# Nanobody substitutions against AM1_1863

The target is the nucleotide-binding protein AM1_1863 from Acaryochloris marina. The nanobody's site spans a helix and a neighbouring stretch of strand and loop.

Target sequence: MASTCSFDIVSDFEWQELVNAIDQANREIKARYDLKDTKTEIKLDPTEITISTDSEFTLDAVHNVLQTKAVKRKLSLKIFDYGIIESASGNRVRQAIKLQKGIDTELAKKISKLIRTDYKKVQASIQGEVVRVSSKSKDDLQQVMQDLKQEDWPVALQFTNYR

Starting nanobody: QVQLVESGGGLVQAGGSLRLSCAASGRISNINSMGWYRQAPGKQRELVAAIGALGSTIYGDFVKGRFTISRGNAKNTVYLQMNSLSVEDTAVYYCAAARITLLGPSALNSNLWNYWGQGTQVTVSS

Co-folded model of the target and the binder:
Amino acid sequence: MASTCSFDIVSDFEWQELVNAIDQANREIKARYDLKDTKTEIKLDPTEITISTDSEFTLDAVHNVLQTKAVKRKLSLKIFDYGIIESASGNRVRQAIKLQKGIDTELAKKISKLIRTDYKKVQASIQGEVVRVSSKSKDDLQQVMQDLKQEDWPVALQFTNYR
Amino acid sequence: QVQLVESGGGLVQAGGSLRLSCAASGRISNINSMGWYRQAPGKQRELVAAIGALGSTIYGDFVKGRFTISRGNAKNTVYLQMNSLSVEDTAVYYCAAARITLLGPSALNSNLWNYWGQGTQVTVSS
């Protein structure tokens, strides 16, 4: 039996760090002269963030605050899937931002296809929201990992569970 | 993944007008800002105009009311109406799109724009 090496491709983020980033964003918004009277709300739910504010221009500033706090907390900005900006009553604006976690089926198939196309001796297995990559060659697995890091994926990828 | 295709460039005499179009295709549901940049030979790429999902607009300082950005109802199509063109407007014009709102100083940072077109040449003759 040949020795097989593997790693998992996942997409995840530290929930408490997101909570902290949003807390910091809300505190800055409440303190800034240009934002404190806009009645801006950033609400965190398990799968999305909802922003309510007084204009698209204010929303631009809110995005900047949120992104700055997230980066300082080492969060990838790719966890934010920005929805369409909608008008709300009183000339206000509202936006849902879905939180991207896990690898969906379509992305998993794209990752698998890339691996199979470029690496004949590497196998990719879709296991729920994870892609497991295996091979008899550690060198091939390292090259796959480097190639995947060079690609611009729609979500943040992490490589874990080395065996 | 989003593809942006510009059209409407060409040769025009000074004082004339052109209308540029940009159509986005692919995974366009999460595009909230679109805009136009330009790059003249030997110069850095600079913001011409940006438009948000609800129609709010900003313009580069050099535009001075000569250009108008607008957004069509055909989901993520933008137009740039360019009037009173001068030789200094000669450049490659690029369409750009972003998943976030870019309507302030952040719109000047080209690194925040997620998708770029191939560019369309505008040449203004004297």
């Amino acid at each position: 039996m040949a020795s097989t090496c593997s790693f998992d491709i996942v997409s995840d983020f530290e929930w408490q760090e997101l909570v902290n980033a949003i807390d910091q964003a809300n505190r800055e918004i409440k303190a800034r002269y240009d934002l404190k009277d806009t009645k801006t709300e950033i609400k965190l739910d398990p799968t999305e963030i909802t922003i309510s504010t007084d204009s698209e221009f204010t929303l631009d500033a809110v995005h900047n605050v949120l992104q700055t706090k997230a980066v300082k907390r080492k969060l990838s900005l790719k966890i934010f899937d920005y929805g369409i900006i909608e008008s709300a009553s009183g000339n206000r604006v509202r936006q849902a931002i879905k939180l991207q976690k896990g690898i969906d089926t379509e992305l998993a198939k794209k990752i698998s296809k890339l691996i199979r196309t470029d690496y004949k001796k590497v196998q990719a297995s879709i296991q729920g929201e994870v892609v497991r990559v295996s091979s008899k060659s550690k060198d091939d697995l390292q090259q796959v990992m480097q190639d995947l890091k060079q690609e611009d994926w729609p979500v943040a990828l992490q490589f874990t569970n080395y065996r | 993944q989003v593809q942006l295709v510009e059209s409407g460039g060409g040769l025009v005499q000074a004082g004339g007008s052109l209308r540029l179009s940009c159509a986005a295709s692919g995974r366009i549901s999460n595009i909230n800002s679109m805009g136009w940049y330009r790059q003249a030979p030997g110069k850095q790429r600079e913001l011409v105009a940006a438009i948000g999902a609800l129609g709010s607009t900003i313009y580069g300082d050099f535009v001075k009311g000569r250009f108008t950005i607008s957004r069509g109802n055909a989901k993520n199509t933008v137009y740039l109406q360019m009037n009173s063109l001068s030789v200094e407007d000669t450049a490659v014009y690029y369409c750009a799109a972003a998943r976030i709102t870019l309507l302030g100083p952040s719109a000047l940072n080209s690194n925040l724009w997620n998708y770029w077109g191939q560019g369309t040449q505008v040449t203004v003759s004297s």

The target helix presents Glu56, Phe57, Leu59, Asp60, His63, Asn64 and Gln67, and beside it lie Tyr82 through Ser87 and Val93. Numbering is sequential along each chain and follows no antibody scheme. All structures and effects on binding are computed, not measured. Each mutant is made from the best design so far, the incumbent, and compared with it.

## Isoleucine 100 to arginine

The predicted interaction with the target benefits greatly from changing isoleucine 100 to arginine. In CDR3, Ile100 rests against target His63 and Tyr82. Arg100 keeps those contacts, reaches Asn64, hydrogen-bonds to Gln67 and the Asp60 backbone, and forms a salt bridge with Asp60. A long, positive side chain seems well matched to this acidic, polar face of the helix. The mutant becomes the incumbent.

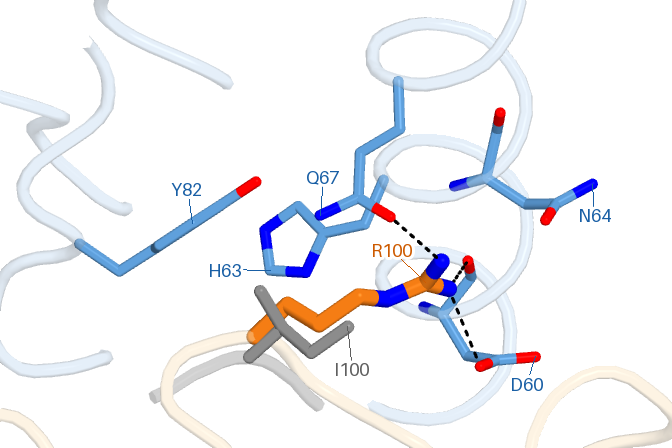
Isoleucine 100 (old side chain, gray) to arginine (new, orange), with target Asp60, His63, Asn64, Gln67 and Tyr82 in blue. In every panel, a dashed line is a polar contact in that particular model; only those that persist from model to model count as bonds in the text.

## Threonine 101 to proline, leucines 108 and 112 to tyrosine

With threonine 101 changed to proline and leucines 108 and 112 to tyrosine, the mutant is predicted to bind about as tightly as the incumbent, which stays. Pro101 adds contact with target Leu59 and Ile85 but, lacking an amide hydrogen, loses the backbone hydrogen bond to His63. Binder Leu103 also loses its bond to target Asp60, so gains and losses may cancel. Before and after, position 108 has no lasting contact and 112 only grazes the helix.

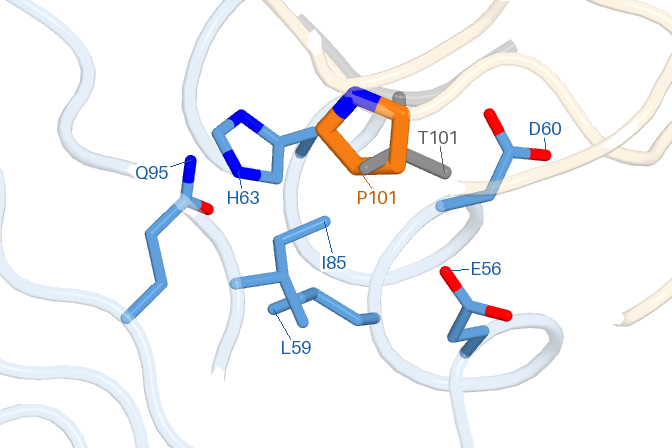
Threonine 101 to proline, with target Leu59, Asp60, His63 and Ile85.

## Arginine 27 to lysine

Arginine 27 to lysine: no appreciable change in predicted binding. The CDR1 arginine forms a salt bridge with target Asp81, whereas lysine finds no stable partner despite its equal charge. This peripheral bridge appears dispensable. The incumbent keeps Arg27.

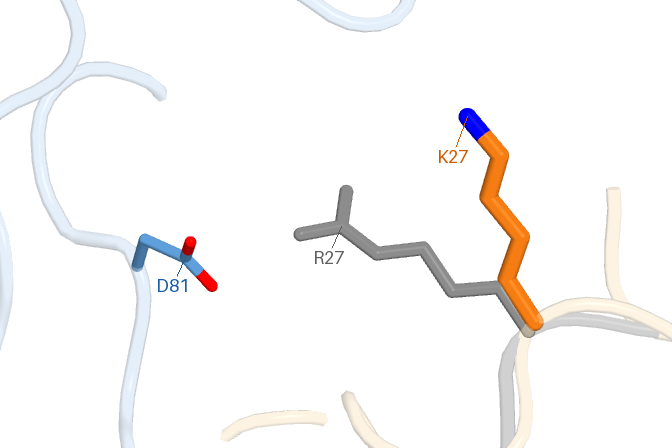
Arginine 27 to lysine, with target Asp81.

## Alanine 53 to serine

For alanine 53 to serine, modelled binding moves in neither direction. This CDR2 residue hydrogen-bonds to target Glu56 through its backbone, which either amino acid can do, and the added hydroxyl gains no bond to the target. The incumbent stands.

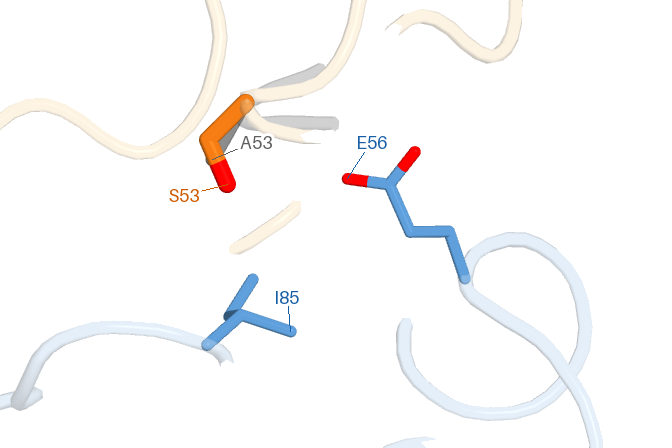
Alanine 53 to serine, with target Glu56 and Ile85.

## Serine 29 to glycine

The computed interaction benefits slightly from changing serine 29 to glycine. Both residues merely brush target Ile84, so the contacts do not explain the gain. Glycine's backbone freedom might help CDR1 settle, but that is conjecture. Gly29 is carried forward.

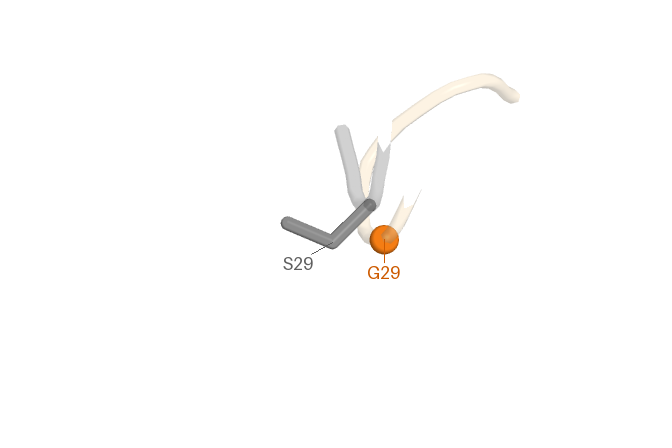
Serine 29 to glycine, with no target residue near enough to draw.

## Alanine 53 to serine, threonine 57 to alanine, threonine 101 to isoleucine

Taken together, alanine 53 to serine, threonine 57 to alanine and threonine 101 to isoleucine are predicted to tighten binding. Ser53 keeps the backbone bond to target Glu56, and position 57 remains marginal to target Phe57. Thr101 lies against target Asp60 and bonds through its backbone to His63; Ile101 gives up that bond but fits among Glu56, Leu59, Asp60, His63 and Ile85. Binder Asn30 also gains contact with target Ile84 and a bond to the Tyr82 backbone.

Fuller burial of a partly hydrophobic patch by Ile101 is a plausible cause, though this mutant does not isolate it. All three substitutions enter the incumbent.

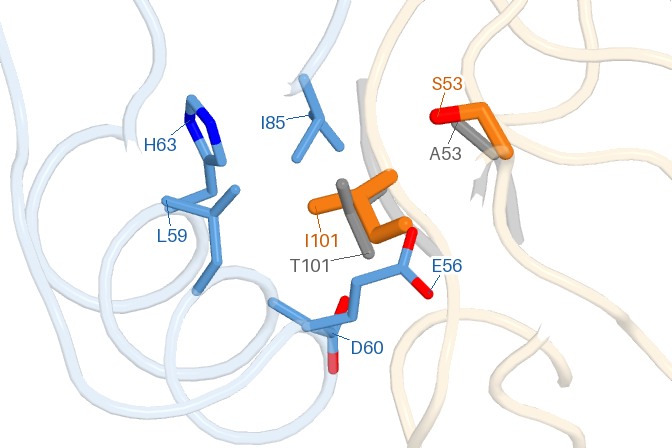
Threonine 101 to isoleucine and alanine 53 to serine, with target Glu56, Leu59, Asp60, His63 and Ile85.

## Alanine 57 to threonine

Alanine 57 back to threonine: essentially the same expected binding. Either side chain only skims target Phe57. Since Ser53 alone is also neutral in an earlier background, Ile101 is the likeliest source of the preceding gain. Ala57 stays.

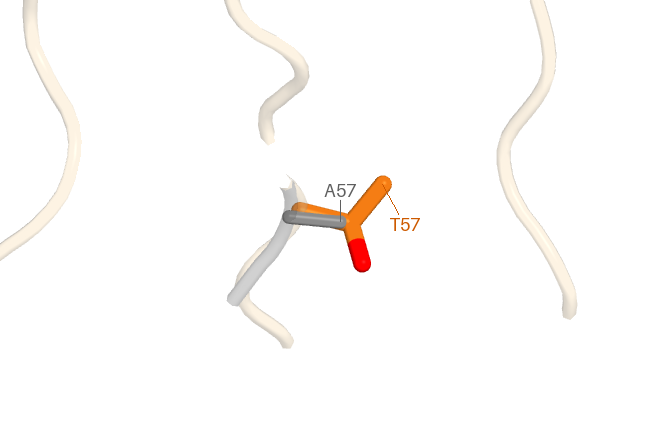
Alanine 57 to threonine, with no target residue within drawing range.

## Isoleucine 58 to lysine

For isoleucine 58 to lysine, predicted binding holds level. Ile58 in CDR2 leans on the ring of target Phe57, while lysine hardly reaches it, suggesting that this hydrophobic contact contributes little. The incumbent retains Ile58.

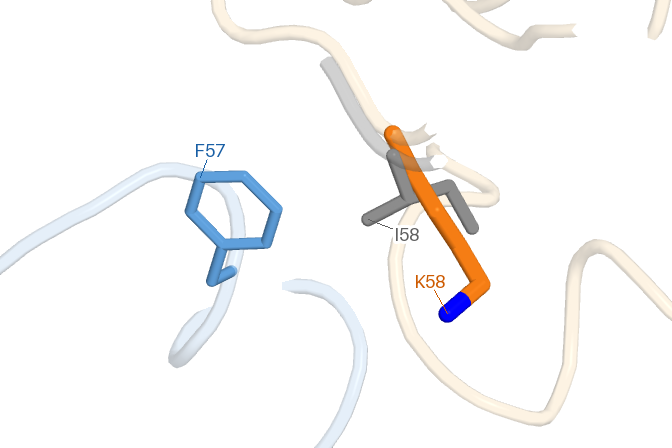
Isoleucine 58 to lysine, with target Phe57.

## Asparagine 32 to histidine, isoleucine 101 to tyrosine, leucine 102 to lysine

With asparagine 32 changed to histidine, isoleucine 101 to tyrosine and leucine 102 to lysine, the predicted interaction suffers severely. In the incumbent, Asn32 hydrogen-bonds to the backbone of target Gly83 and Ile85, Ile101 sits between the helix and Ile85, and Leu102 scarcely meets target Asp60.

The mutant cannot be placed reliably on the target, so its contacts are unknown. Bulky rings at 32 and 101 may disrupt closely fitted positions, but no single substitution can be blamed. None is kept.

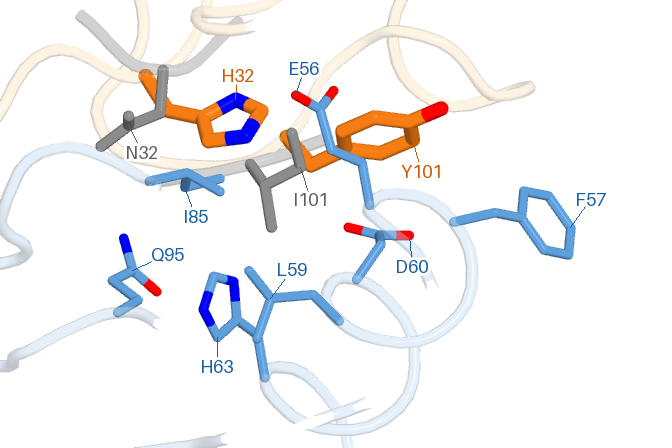
Isoleucine 101 to tyrosine and asparagine 32 to histidine, with target residues including Glu56, Leu59, Asp60, His63 and Ile85.

## Serine 106 to tyrosine

Taken alone, serine 106 to tyrosine may well match the incumbent in modelled affinity. This CDR3 position trades a hydrogen bond to target Asp60 for contact with Asn64. Either the new contact compensates or the bond matters little, as other binder residues still engage Asp60. Ser106 remains.

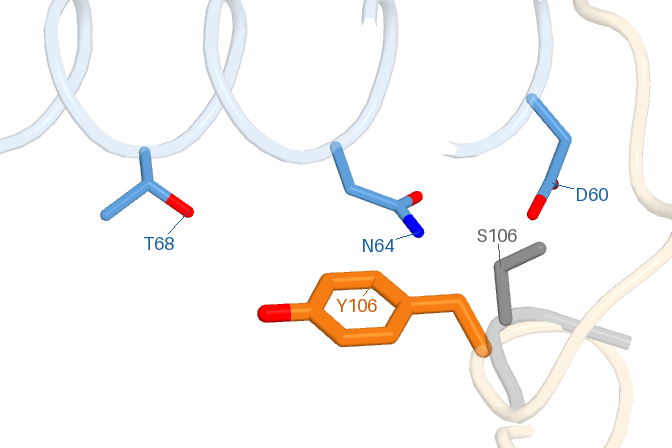
Serine 106 to tyrosine, with target Asp60, Asn64 and Thr68.

## Asparagine 30 to histidine

Asparagine 30 to histidine: no real change in computed binding. Asn30 in CDR1 bonds to the backbone of target Tyr82 and touches Ile84. Histidine loses the bond and lies along Gly83 and Ile84, apparently an even exchange. It is not adopted.

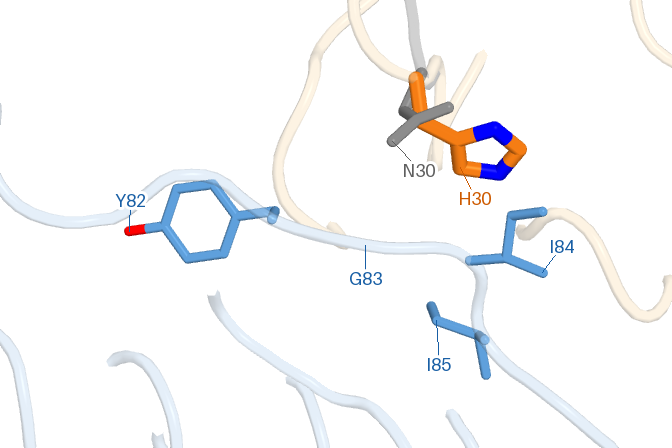
Asparagine 30 to histidine, with target Tyr82, Gly83, Ile84 and Ile85.

## Arginine 100 to isoleucine

For arginine 100 back to isoleucine, the direction of predicted binding is downward. Isoleucine still meets target His63 and Tyr82 but forfeits the Asp60 salt bridge and the hydrogen bonds to Asp60, Asn64 and Gln67. A new bridge from binder Arg99 to target Asp81 does not make up the loss. This supports the value of the polar network around Arg100, which stays.

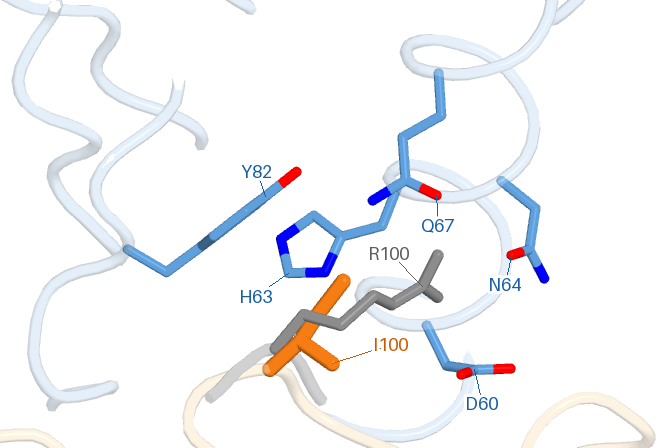
Arginine 100 to isoleucine, with target Asp60, His63, Asn64, Gln67 and Tyr82.

## Leucine 54 to valine

The modelled interaction is largely unaffected by changing leucine 54 to valine. The shorter CDR2 side chain leaves target Ile85 and Val93 for Glu86 and Ser87, while its contact and backbone bond with Glu56 persist. This surface seems to accept either aliphatic shape. Leu54 is retained.

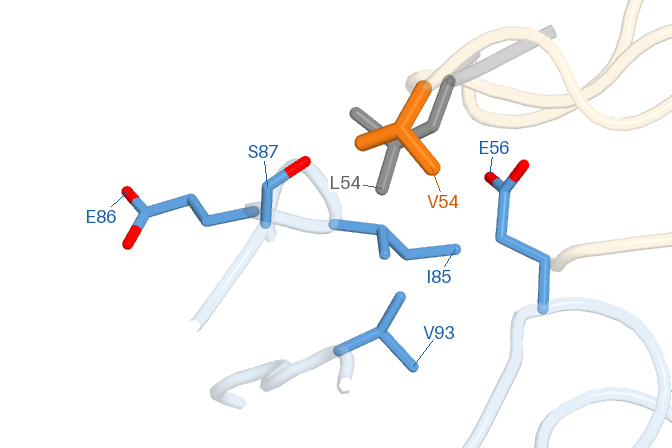
Leucine 54 to valine, with target Glu56, Ile85, Glu86, Ser87 and Val93.

## Isoleucine 101 to histidine

On its own, isoleucine 101 to histidine is expected to weaken binding relative to the incumbent. Histidine still reaches target Glu56, Leu59, Asp60 and Ile85, and adds a bond to the Glu56 backbone, but loses His63. Binder Asn30 and Asn32 also lose bonds to the target backbone at Tyr82 and Ile85. A flat, polar ring probably fits here less well than isoleucine and may disturb CDR1. Ile101 stays.

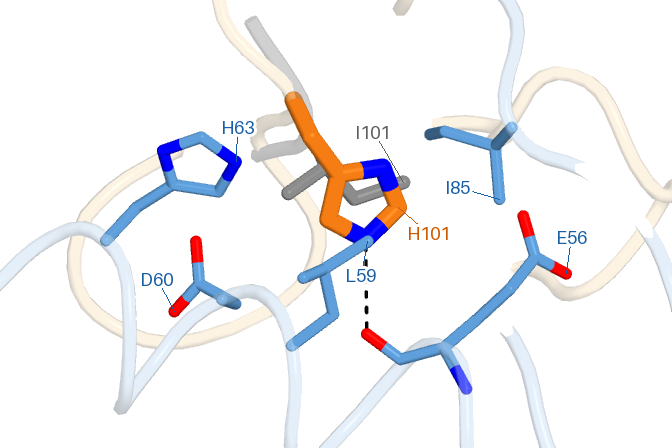
Isoleucine 101 to histidine, with target Glu56, Leu59, Asp60, His63 and Ile85.

## Isoleucine 58 to leucine

Isoleucine 58 to leucine: a binder of about equal predicted strength. Leucine loses target Phe57 and finds no lasting replacement. As with lysine, that contact appears expendable. The incumbent is unchanged.

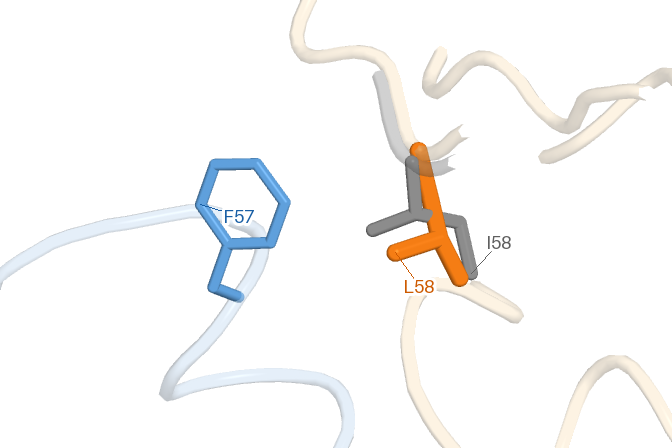
Isoleucine 58 to leucine, with target Phe57.

## Asparagine 30 to tyrosine

For asparagine 30 to tyrosine, computed binding shows no clear shift. The ring spreads over target Tyr82, Gly83 and Ile84 in place of the hydrogen bond to the Tyr82 backbone. As with histidine, broader contact may offset the lost bond. Asn30 remains.

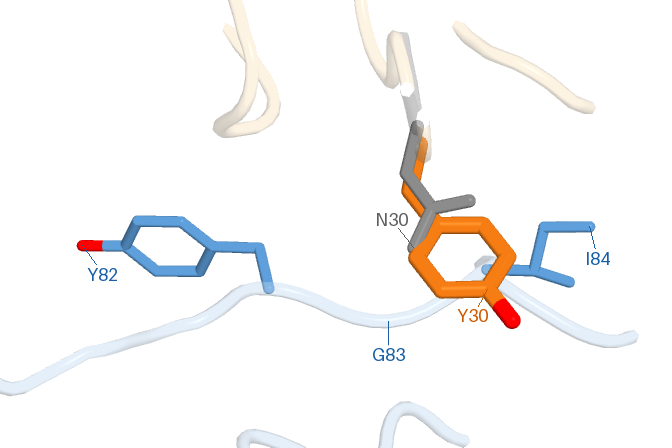
Asparagine 30 to tyrosine, with target Tyr82, Gly83 and Ile84.

## Serine 53 to alanine, arginine 100 to isoleucine, isoleucine 101 to threonine

When serine 53 returns to alanine, arginine 100 to isoleucine and isoleucine 101 to threonine, the predicted interaction suffers greatly. Ala53 preserves the backbone bond to target Glu56, but Ile100 holds only target Tyr82 and Thr101 only Asp60. CDR1 loses hydrogen bonds as well. The drop exceeds that from reverting Arg100 alone, consistent with both CDR3 positions contributing. The incumbent stands.

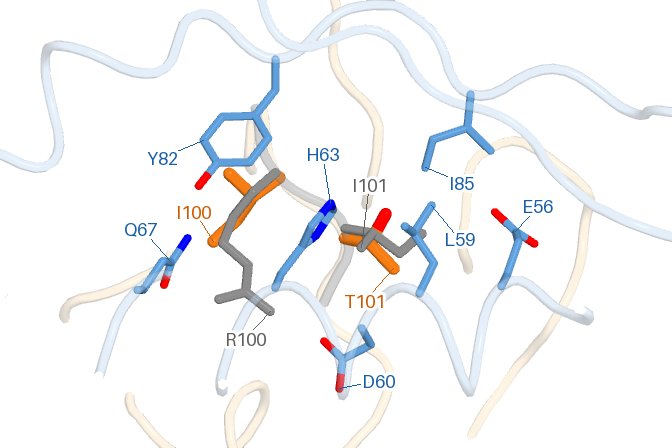
Arginine 100 to isoleucine and isoleucine 101 to threonine, with target residues including Leu59, Asp60, His63, Gln67, Tyr82 and Ile85.

## Serine 53 to lysine

Taken alone, the serine 53 to lysine mutant is predicted to bind about as tightly as the incumbent. Lysine adds contact with target Ile84 and keeps the backbone bond to Glu56, without forming a salt bridge to it. A role played mainly by the backbone would explain why alanine, serine and lysine all serve. Ser53 is kept.

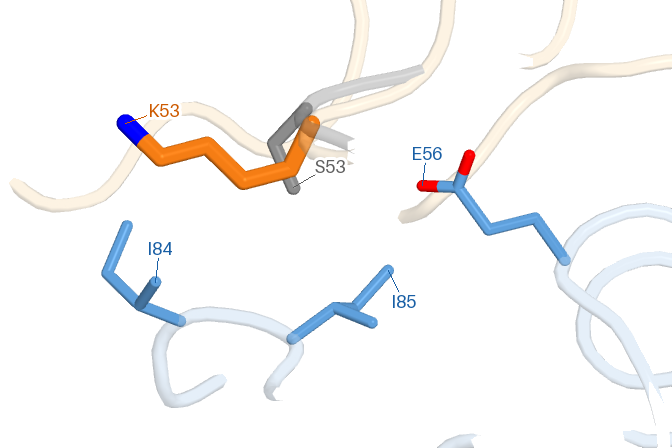
Serine 53 to lysine, with target Glu56, Ile84 and Ile85.

## The resulting design and the target's preferences

The best design overall carries serine 29 to glycine, alanine 53 to serine, threonine 57 to alanine, isoleucine 100 to arginine and threonine 101 to isoleucine. It is predicted to bind far better than the start, with a confidently modelled interface.

Final nanobody: QVQLVESGGGLVQAGGSLRLSCAASGRIGNINSMGWYRQAPGKQRELVAAIGSLGSAIYGDFVKGRFTISRGNAKNTVYLQMNSLSVEDTAVYYCAAARRILLGPSALNSNLWNYWGQGTQVTVSS

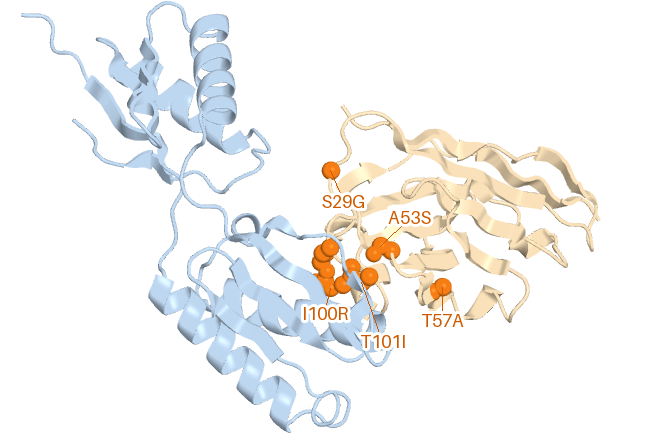
The whole final complex, with the target pale blue, the binder pale orange and side chains that differ from the start as orange spheres.

The predictions favor a binder anchored on the target helix by CDR3 positions 100 and 101. At 100 they favor arginine, which pairs with target Asp60 and bonds to Asn64 and Gln67. At 101 they favor a branched, nonpolar isoleucine among target Leu59, His63 and Ile85; proline, tried only in combination, brings no gain. Glycine at 29 adds a slight, unexplained advantage.

Around this core, the backbone of binder residues 53 to 56 grips target Glu56, that of Leu103 and Gly104 holds target Asp60, and binder Asn32 bonds to the target loop. These contacts look worth preserving, although their contributions are not isolated. Binder positions 27, 30, 53, 54, 57, 58 and 106 tolerate the alternatives tried without benefiting from them.

The predictions argue against isoleucine at 100, especially together with threonine at 101 and alanine at 53. They also disfavor histidine at 101 and the combination of His32, Tyr101 and Lys102.